Target, a YopX domain-containing protein from Ruthenibacterium lactatiformans: MKKLWKFEWDSDYAFIGGIFKATDEQIKNAIGKTIYLGEAEGKHSEVYGVLEENDIVLVSDNPIAVKIIPEFGYNPLGYISDEDV

Starting antibody Fv: VH: QVQLVESGGGVVQPGRSLRLSCAASGFTFSDYGMHWVRQAPGKGLEWVAVITPKGLVEYYTDSVKGRFTISRDNSKNTLYLQMNTLRAEDTAVYYCARKISDKKRYNYTYLDVWGKGTTVTVSS VL: DIQMTQSPSSLSASVGDRVTITCRASQSIFGFLNWYQQKPGKAPKLLIYAASNLQSGVPSRFSGSGSGTDFTLTISSLQPEDFATYYCQQSKNYPWTFGGGTKVEIK

Predicted starting complex, target first:
Amino acid sequence: MKKLWKFEWDSDYAFIGGIFKATDEQIKNAIGKTIYLGEAEGKHSEVYGVLEENDIVLVSDNPIAVKIIPEFGYNPLGYISDEDV
Amino acid sequence: QVQLVESGGGVVQPGRSLRLSCAASGFTFSDYGMHWVRQAPGKGLEWVAVITPKGLVEYYTDSVKGRFTISRDNSKNTLYLQMNTLRAEDTAVYYCARKISDKKRYNYTYLDVWGKGTTVTVSS
Amino acid sequence: DIQMTQSPSSLSASVGDRVTITCRASQSIFGFLNWYQQKPGKAPKLLIYAASNLQSGVPSRFSGSGSGTDFTLTISSLQPEDFATYYCQQSKNYPWTFGGGTKVEIK
Repeated sequence: MKKLWKFEWDSDYAFIGGIFKATDEQIKNAIGKTIYLGEAEGKHSEVYGVLEENDIVLVSDNPIAVKIIPEFGYNPLGYISDEDV
Repeated sequence: QVQLVESGGGVVQPGRSLRLSCAASGFTFSDYGMHWVRQAPGKGLEWVAVITPKGLVEYYTDSVKGRFTISRDNSKNTLYLQMNTLRAEDTAVYYCARKISDKKRYNYTYLDVWGKGTTVTVSS
Repeated sequence: DIQMTQSPSSLSASVGDRVTITCRASQSIFGFLNWYQQKPGKAPKLLIYAASNLQSGVPSRFSGSGSGTDFTLTISSLQPEDFATYYCQQSKNYPWTFGGGTKVEIK
């Protein structure tokens, strides 16, 4: 069952985030892994780091909200770098 | 002042169980991931386990998977390590440590505060 | 798992010497490398995080460098209180792993 989540990284260089859909299991499997967002700022600056539990906040587990609200910004689960091997 | 104090170590026979505690004070315990690191006599540091701030995710080193369980009680500001089926190679000083994240440019993580350690000896 | 190879395993040096300790990762860890100091009978203490950032309260004679796979801890002028064992540790992937340690003895 997918839920609606918010991802936020508030660094000195950028506020990077998104609203995305994932199951609890997908969230658990991602926390603690390194993600690589590439040149997210368009300034040839690489953005990467370890995805921490507190970087992701549950927005809603309501099925209607999950269906209606679109994803936007970054879904960090698509950028896990240690799986590129 | 930020402080971590381990307890619960002792001498036990192989195959037995032991539960370590780590009491935290001087910071908001529930905001931080917590780790166990051990050191066998005369040997280097070995990372054992981590638990995330709310307890959602745990990781373990391979040699303890299935035998050790890390847990936390945020209402008591206490970290635990349940050690089952103890072996001689588990003999070590066990440290608890607080993980911190540096979010300036990259989300780097490190262990900034360590307890004094508690000694576990597994022998016949 | 990511193996950390630390060298030398021990060294002896005089007060005032420049000391260099190296650490190599079995695969790229970007800058996810920390250095810890441990004195006999004491818990480890963080010295450097993210390869090159000095932890608060650590003397400026300590410095770190490197990225990718090769990292260096340097003590520019060794002091008597620097007698300790030094460990590198990668924080890119779980399980986290430490180097084997470098014992620094002062002549």

The site combines strand residues such as Thr34, Tyr48 and Val50, a loop bearing Asp12 and Tyr13, and an acidic patch of Glu52, Glu53 and Asp55. Binder residues are marked VH or VL and numbered sequentially along each chain; unmarked residues belong to the target. Every structure and outcome here is computed, not measured. Each variant is made from, and compared with, the template, meaning the best design so far.

## Variant 1

VH Pro53Lys with VH Tyr106Trp ranks far worse. In the template, the CDR-H2 proline rests against Glu53 and Asn54, and the CDR-H3 tyrosine against Tyr48. The variant finds no reliable binding position, so neither substitution can be singled out.

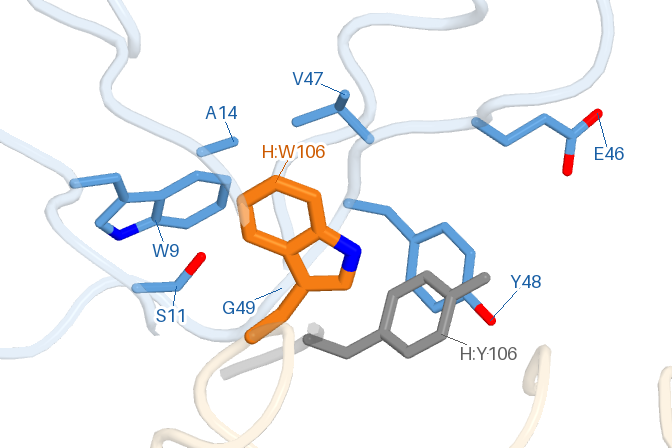
VH Tyr106Trp near Trp9 and Tyr48, with the old side chain gray, the new one orange and target residues blue. Here and below, any dashes link polar atoms that lie close in one sampled model; the text goes by what most predictions agree on, which may be fewer bonds.

## Variant 2

Pairing VH Pro53Met with VH Lys103Ile is predicted to be harmful. The methionine keeps contact with Asn54 and forms a backbone hydrogen bond to Glu53. The isoleucine only grazes Asp10 and Ser11, giving up the lysine's salt bridge to Asp55. That loss may outweigh the gains.

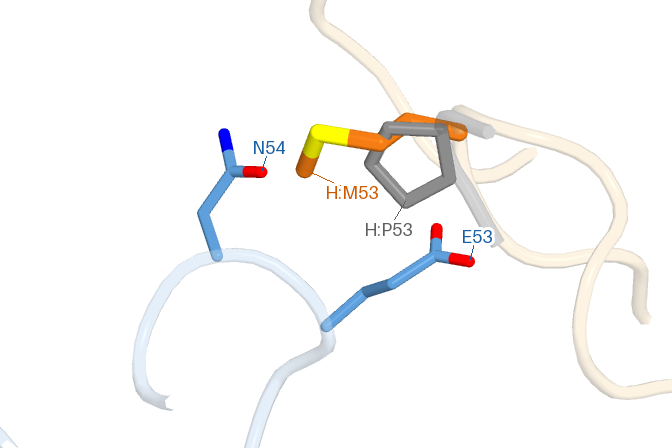
VH Pro53Met beside Glu53 and Asn54.

## Variant 3

VH Leu56Arg and VH Tyr59Lys together rank far worse. The leucine lies against Lys28 and Glu53, and the tyrosine hydrogen-bonds to the Ile31 backbone. The variant's placement is uncertain, though added positive charge near Lys28 could be unfavorable.

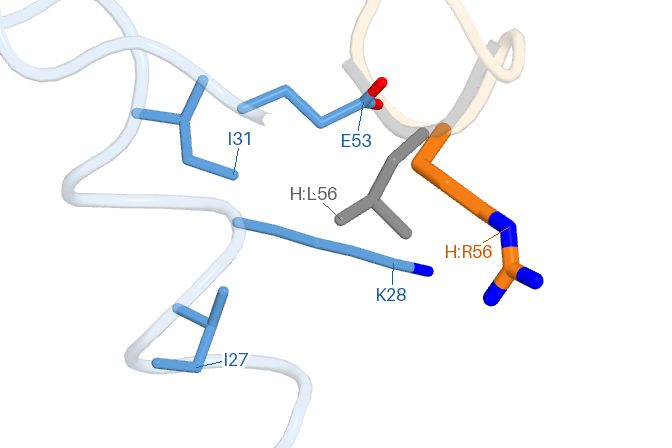
VH Leu56Arg overlaid on the template's pose, near Lys28 and Glu53.

## Variant 4

Combining VH Val57Gly and VH Tyr106Pro is predicted to be very harmful. Glycine removes the side chain that touches Lys28 and Ile31, while proline replaces the ring against Tyr48 and restricts the backbone. No dependable complex emerges to show which matters more.

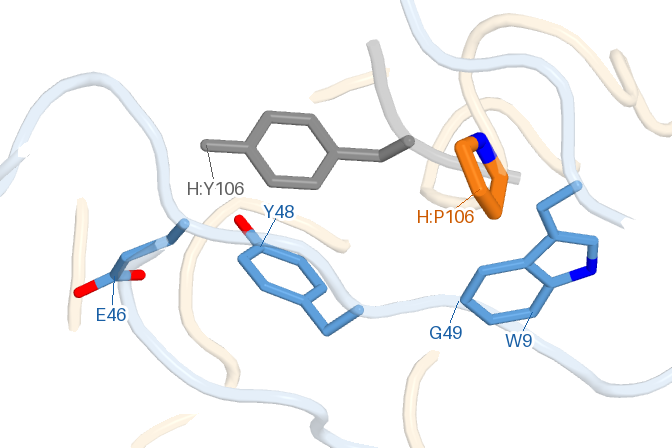
VH Tyr106Pro near Trp9 and Tyr48.

## Variant 5

With VH Leu56Tyr and VH Tyr59Leu, the design ranks far worse. The exchange puts a bulkier group at VH 56 and removes the hydroxyl available to the Ile31 backbone. Either could matter, but the modelled pose is too uncertain to tell.

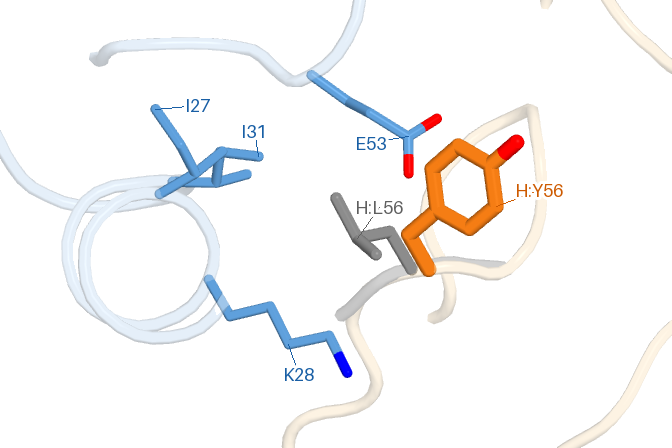
VH Leu56Tyr overlaid on the template's pose, near Lys28, Ile31 and Glu53.

## Variant 6

VH Tyr106Arg with VL Phe30Leu ranks better. The arginine still lies against Tyr48 and adds hydrogen bonds to it and to the Glu46 backbone. The leucine preserves the phenylalanine's contact with Tyr48. Arginine's long, positive side chain plausibly suits this acidic target, although the pair shares the credit. Both substitutions enter the template.

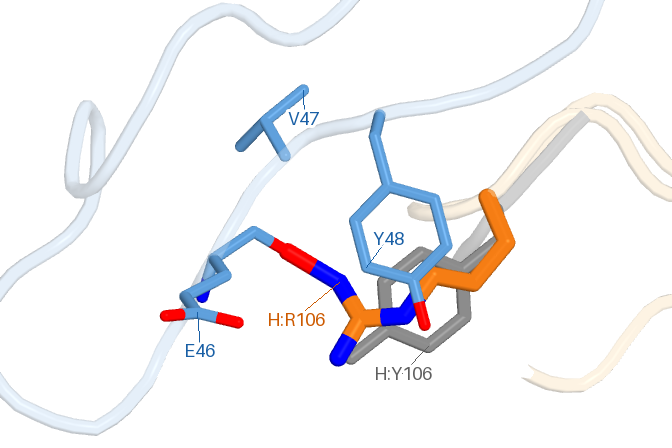
VH Tyr106Arg beside Glu46, Val47 and Tyr48.

## Variant 7

The pair VH Gly33Trp and VH Lys54Gly is predicted to be helpful. Tryptophan reaches Ile31, Gly32 and Glu52 from a CDR-H1 position that had no steady contact. Glycine loses the lysine's packing on Glu53 but keeps the backbone hydrogen bond. VH Pro53 loses its contacts, while VH Lys104 gains a salt bridge to Asp10 and VH Arg106 meets Trp9. Both substitutions are kept.

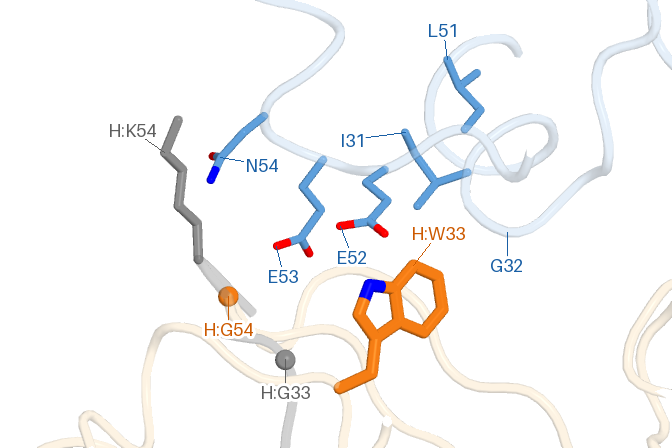
VH Gly33Trp and VH Lys54Gly near Ile31, Gly32, Glu52 and Glu53.

## Variant 8

VH Trp33Ser plus VL Phe32Met ranks better and becomes the template. Serine only brushes Glu52, and methionine holds Thr34 and Tyr48 but lets go of Val50. Elsewhere, VH Leu56 gains contact with Lys28, VH Arg105 with Tyr13, and VH Lys104 forms a backbone hydrogen bond with Asp12. The new side chains may let neighboring loops settle more closely. Tryptophan's bulk appears dispensable.

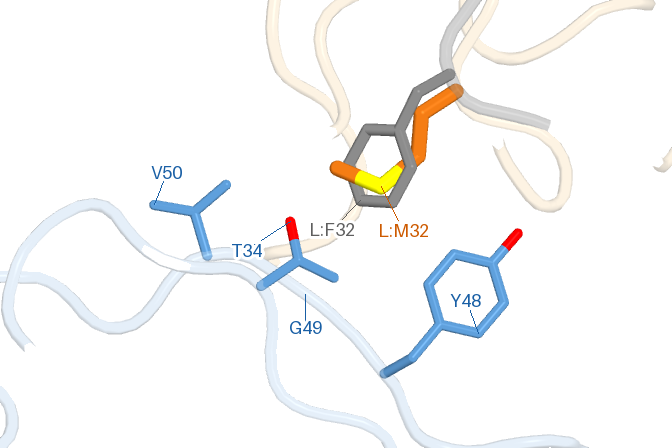
VL Phe32Met beside Thr34, Tyr48 and Val50.

## Variant 9

Introducing VH Val57Thr and VL Gly31Phe is predicted to be strongly harmful. Threonine keeps the Ile31 contact and trades packing on Lys28 for a hydrogen bond to its backbone. Phenylalanine hardly reaches Tyr48, and the glycine's backbone hydrogen bond to that residue disappears. CDR-L1 may need glycine to approach this closely.

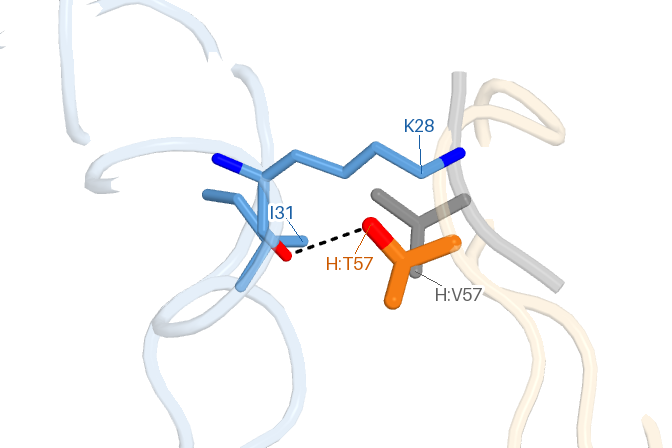
VH Val57Thr beside Lys28 and Ile31.

## Variant 10

VH Gly54Glu with VH Arg106Tyr ranks far worse. In this template, the arginine lies against Trp9, Gly49 and Glu52, pairs its backbone with that of Val50, and forms a salt bridge to Asp55. The variant cannot be placed reliably. Removing a positive charge while adding a negative one near Glu53 probably suits the acidic patch poorly.

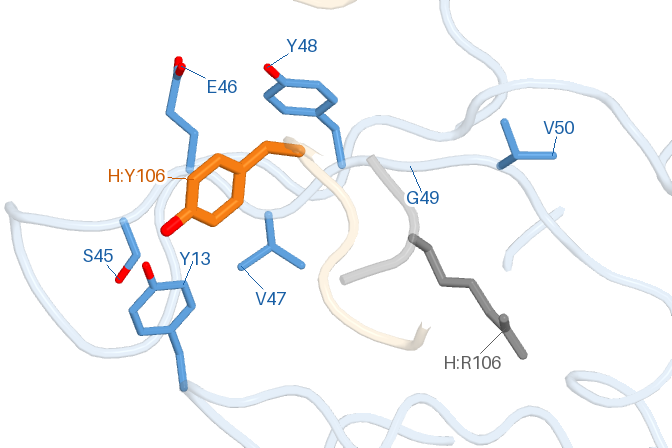
VH Arg106Tyr overlaid on the template's pose, near Tyr48, Gly49 and Val50.

## Variant 11

Together, VH Gly55Asp and VH Val57Ile rank far worse. Isoleucine retains valine's contacts with Lys28 and Ile31, and aspartate, like glycine, scarcely meets Glu53. Between them, however, VH Leu56 loses both its Lys28 contact and its backbone hydrogen bond to Glu53. Charge repulsion or a distorted turn could be responsible.

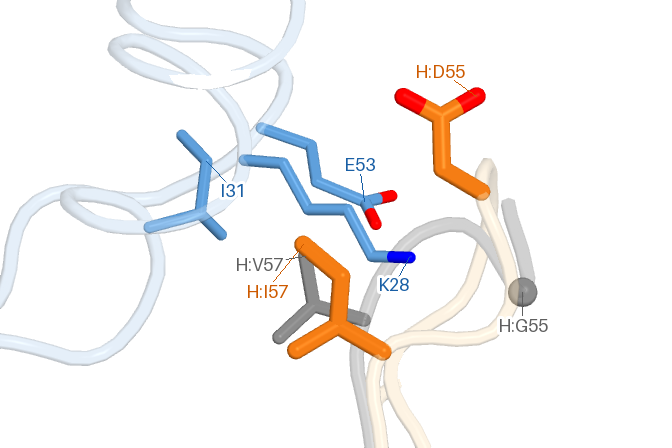
VH Val57Ile and VH Gly55Asp near Lys28, Ile31 and Glu53.

## Variant 12

The combination of VH Tyr59Asn and VH Arg106Tyr is predicted to be very harmful. The shorter asparagine no longer reaches the Ile31 backbone. The new tyrosine lies against Trp9, Ile16 and Val47, without arginine's bonds to Val50 and Asp55. VH Lys104 also loses its bonds to Asp10, suggesting that the disturbance spreads along CDR-H3.

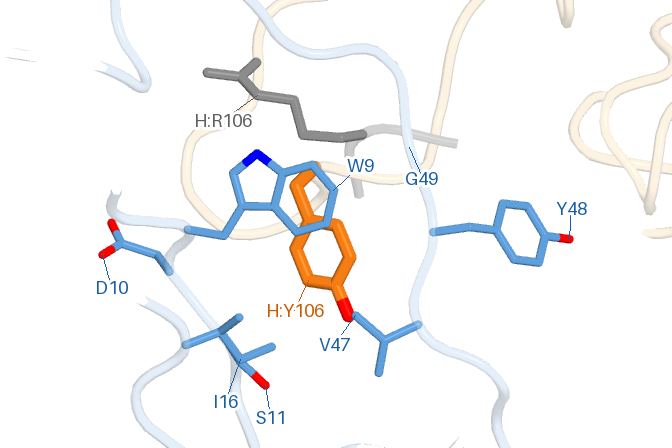
VH Arg106Tyr among Trp9, Ile16 and Val47.

## Variant 13

VH Lys99Gly with VH Arg105Val ranks worse. Salt bridges to Glu52 and Asp12 vanish, as do the arginine's hydrogen bond and packing with Tyr13. VH Lys104 and VH Arg106 also lose hydrogen bonds to the target backbone. Short, neutral residues seem poor replacements opposite these carboxylates.

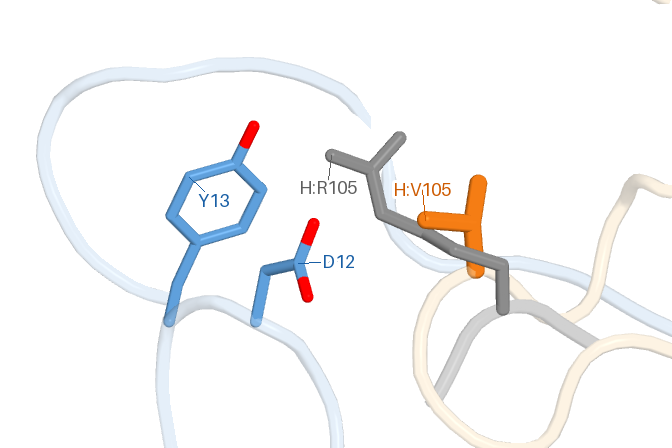
VH Arg105Val beside Asp12 and Tyr13.

## Variant 14

Substituting VH Leu56Tyr and VL Ser91Tyr is predicted to be harmful. The VH tyrosine makes only glancing contact with Lys28 and Glu53, losing leucine's packing and backbone hydrogen bond. The VL tyrosine engages Thr34 and Val50 no more than serine does, and VH Arg106 loses its hold on Gly49 and Val50. Neither ring appears to fit usefully.

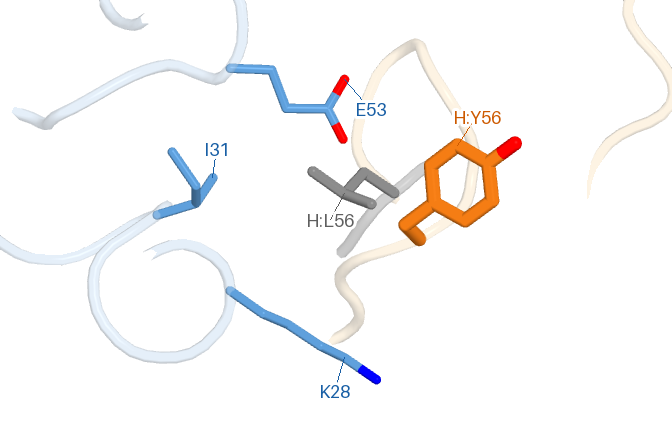
VH Leu56Tyr near Lys28, Ile31 and Glu53.

## Variant 15

VH Arg106Met with VH Asn107Leu ranks worse. Leucine preserves asparagine's contact with Tyr48. Methionine touches Trp9, Ser11 and Val47, but the Asp55 salt bridge and Val50 backbone bond are gone. As with tyrosine, nonpolar contact at VH 106 seems not to replace arginine's polar interactions.

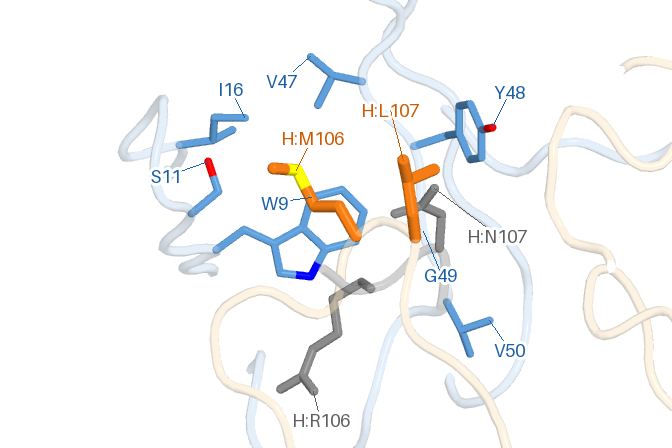
VH Arg106Met and VH Asn107Leu near Trp9, Val47, Tyr48 and Val50.

## What the target wants

Variant 8 is the best design overall, ranking far better than the start, with a confidently predicted interface. It carries VH Gly33Ser, VH Lys54Gly, VH Tyr106Arg, VL Phe30Leu and VL Phe32Met.

Its sequence: VH: QVQLVESGGGVVQPGRSLRLSCAASGFTFSDYSMHWVRQAPGKGLEWVAVITPGGLVEYYTDSVKGRFTISRDNSKNTLYLQMNTLRAEDTAVYYCARKISDKKRRNYTYLDVWGKGTTVTVSS VL: DIQMTQSPSSLSASVGDRVTITCRASQSILGMLNWYQQKPGKAPKLLIYAASNLQSGVPSRFSGSGSGTDFTLTISSLQPEDFATYYCQQSKNYPWTFGGGTKVEIK

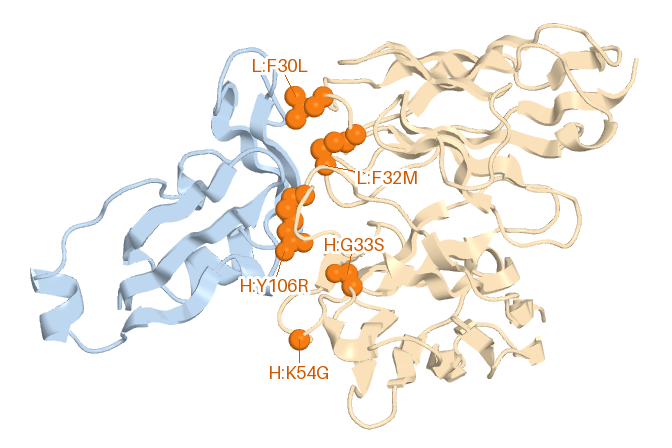
The final complex, with the target pale blue, the binder pale orange and side chains that differ from the start as orange spheres.

Because substitutions come in pairs, preferences at single positions remain inferences. The predictions favor long, positive side chains in CDR-H3: VH Lys99 for Glu52, VH Lys104 for Asp10, VH Arg105 for Asp12 and Tyr13, and VH Arg106 for Asp55.

In CDR-H2, they favor VH Thr52 and the backbones of VH Gly54 and VH Leu56 hydrogen-bonding to Glu53. The compact hydrophobic side chains of VH Leu56 and VH Val57 cover Lys28 and Ile31, while VH Tyr59 reaches the Ile31 backbone. Around Tyr48, they favor nonpolar VL Leu30 and VL Met32 flanking VL Gly31, with VL Lys92 holding Thr34 and VL Tyr94 against Gly32.

The predictions disfavor acidic residues near Glu53, added bulk at VH 56 or VL 31, replacing VH Tyr59, and neutralizing the positive charges of CDR-H3.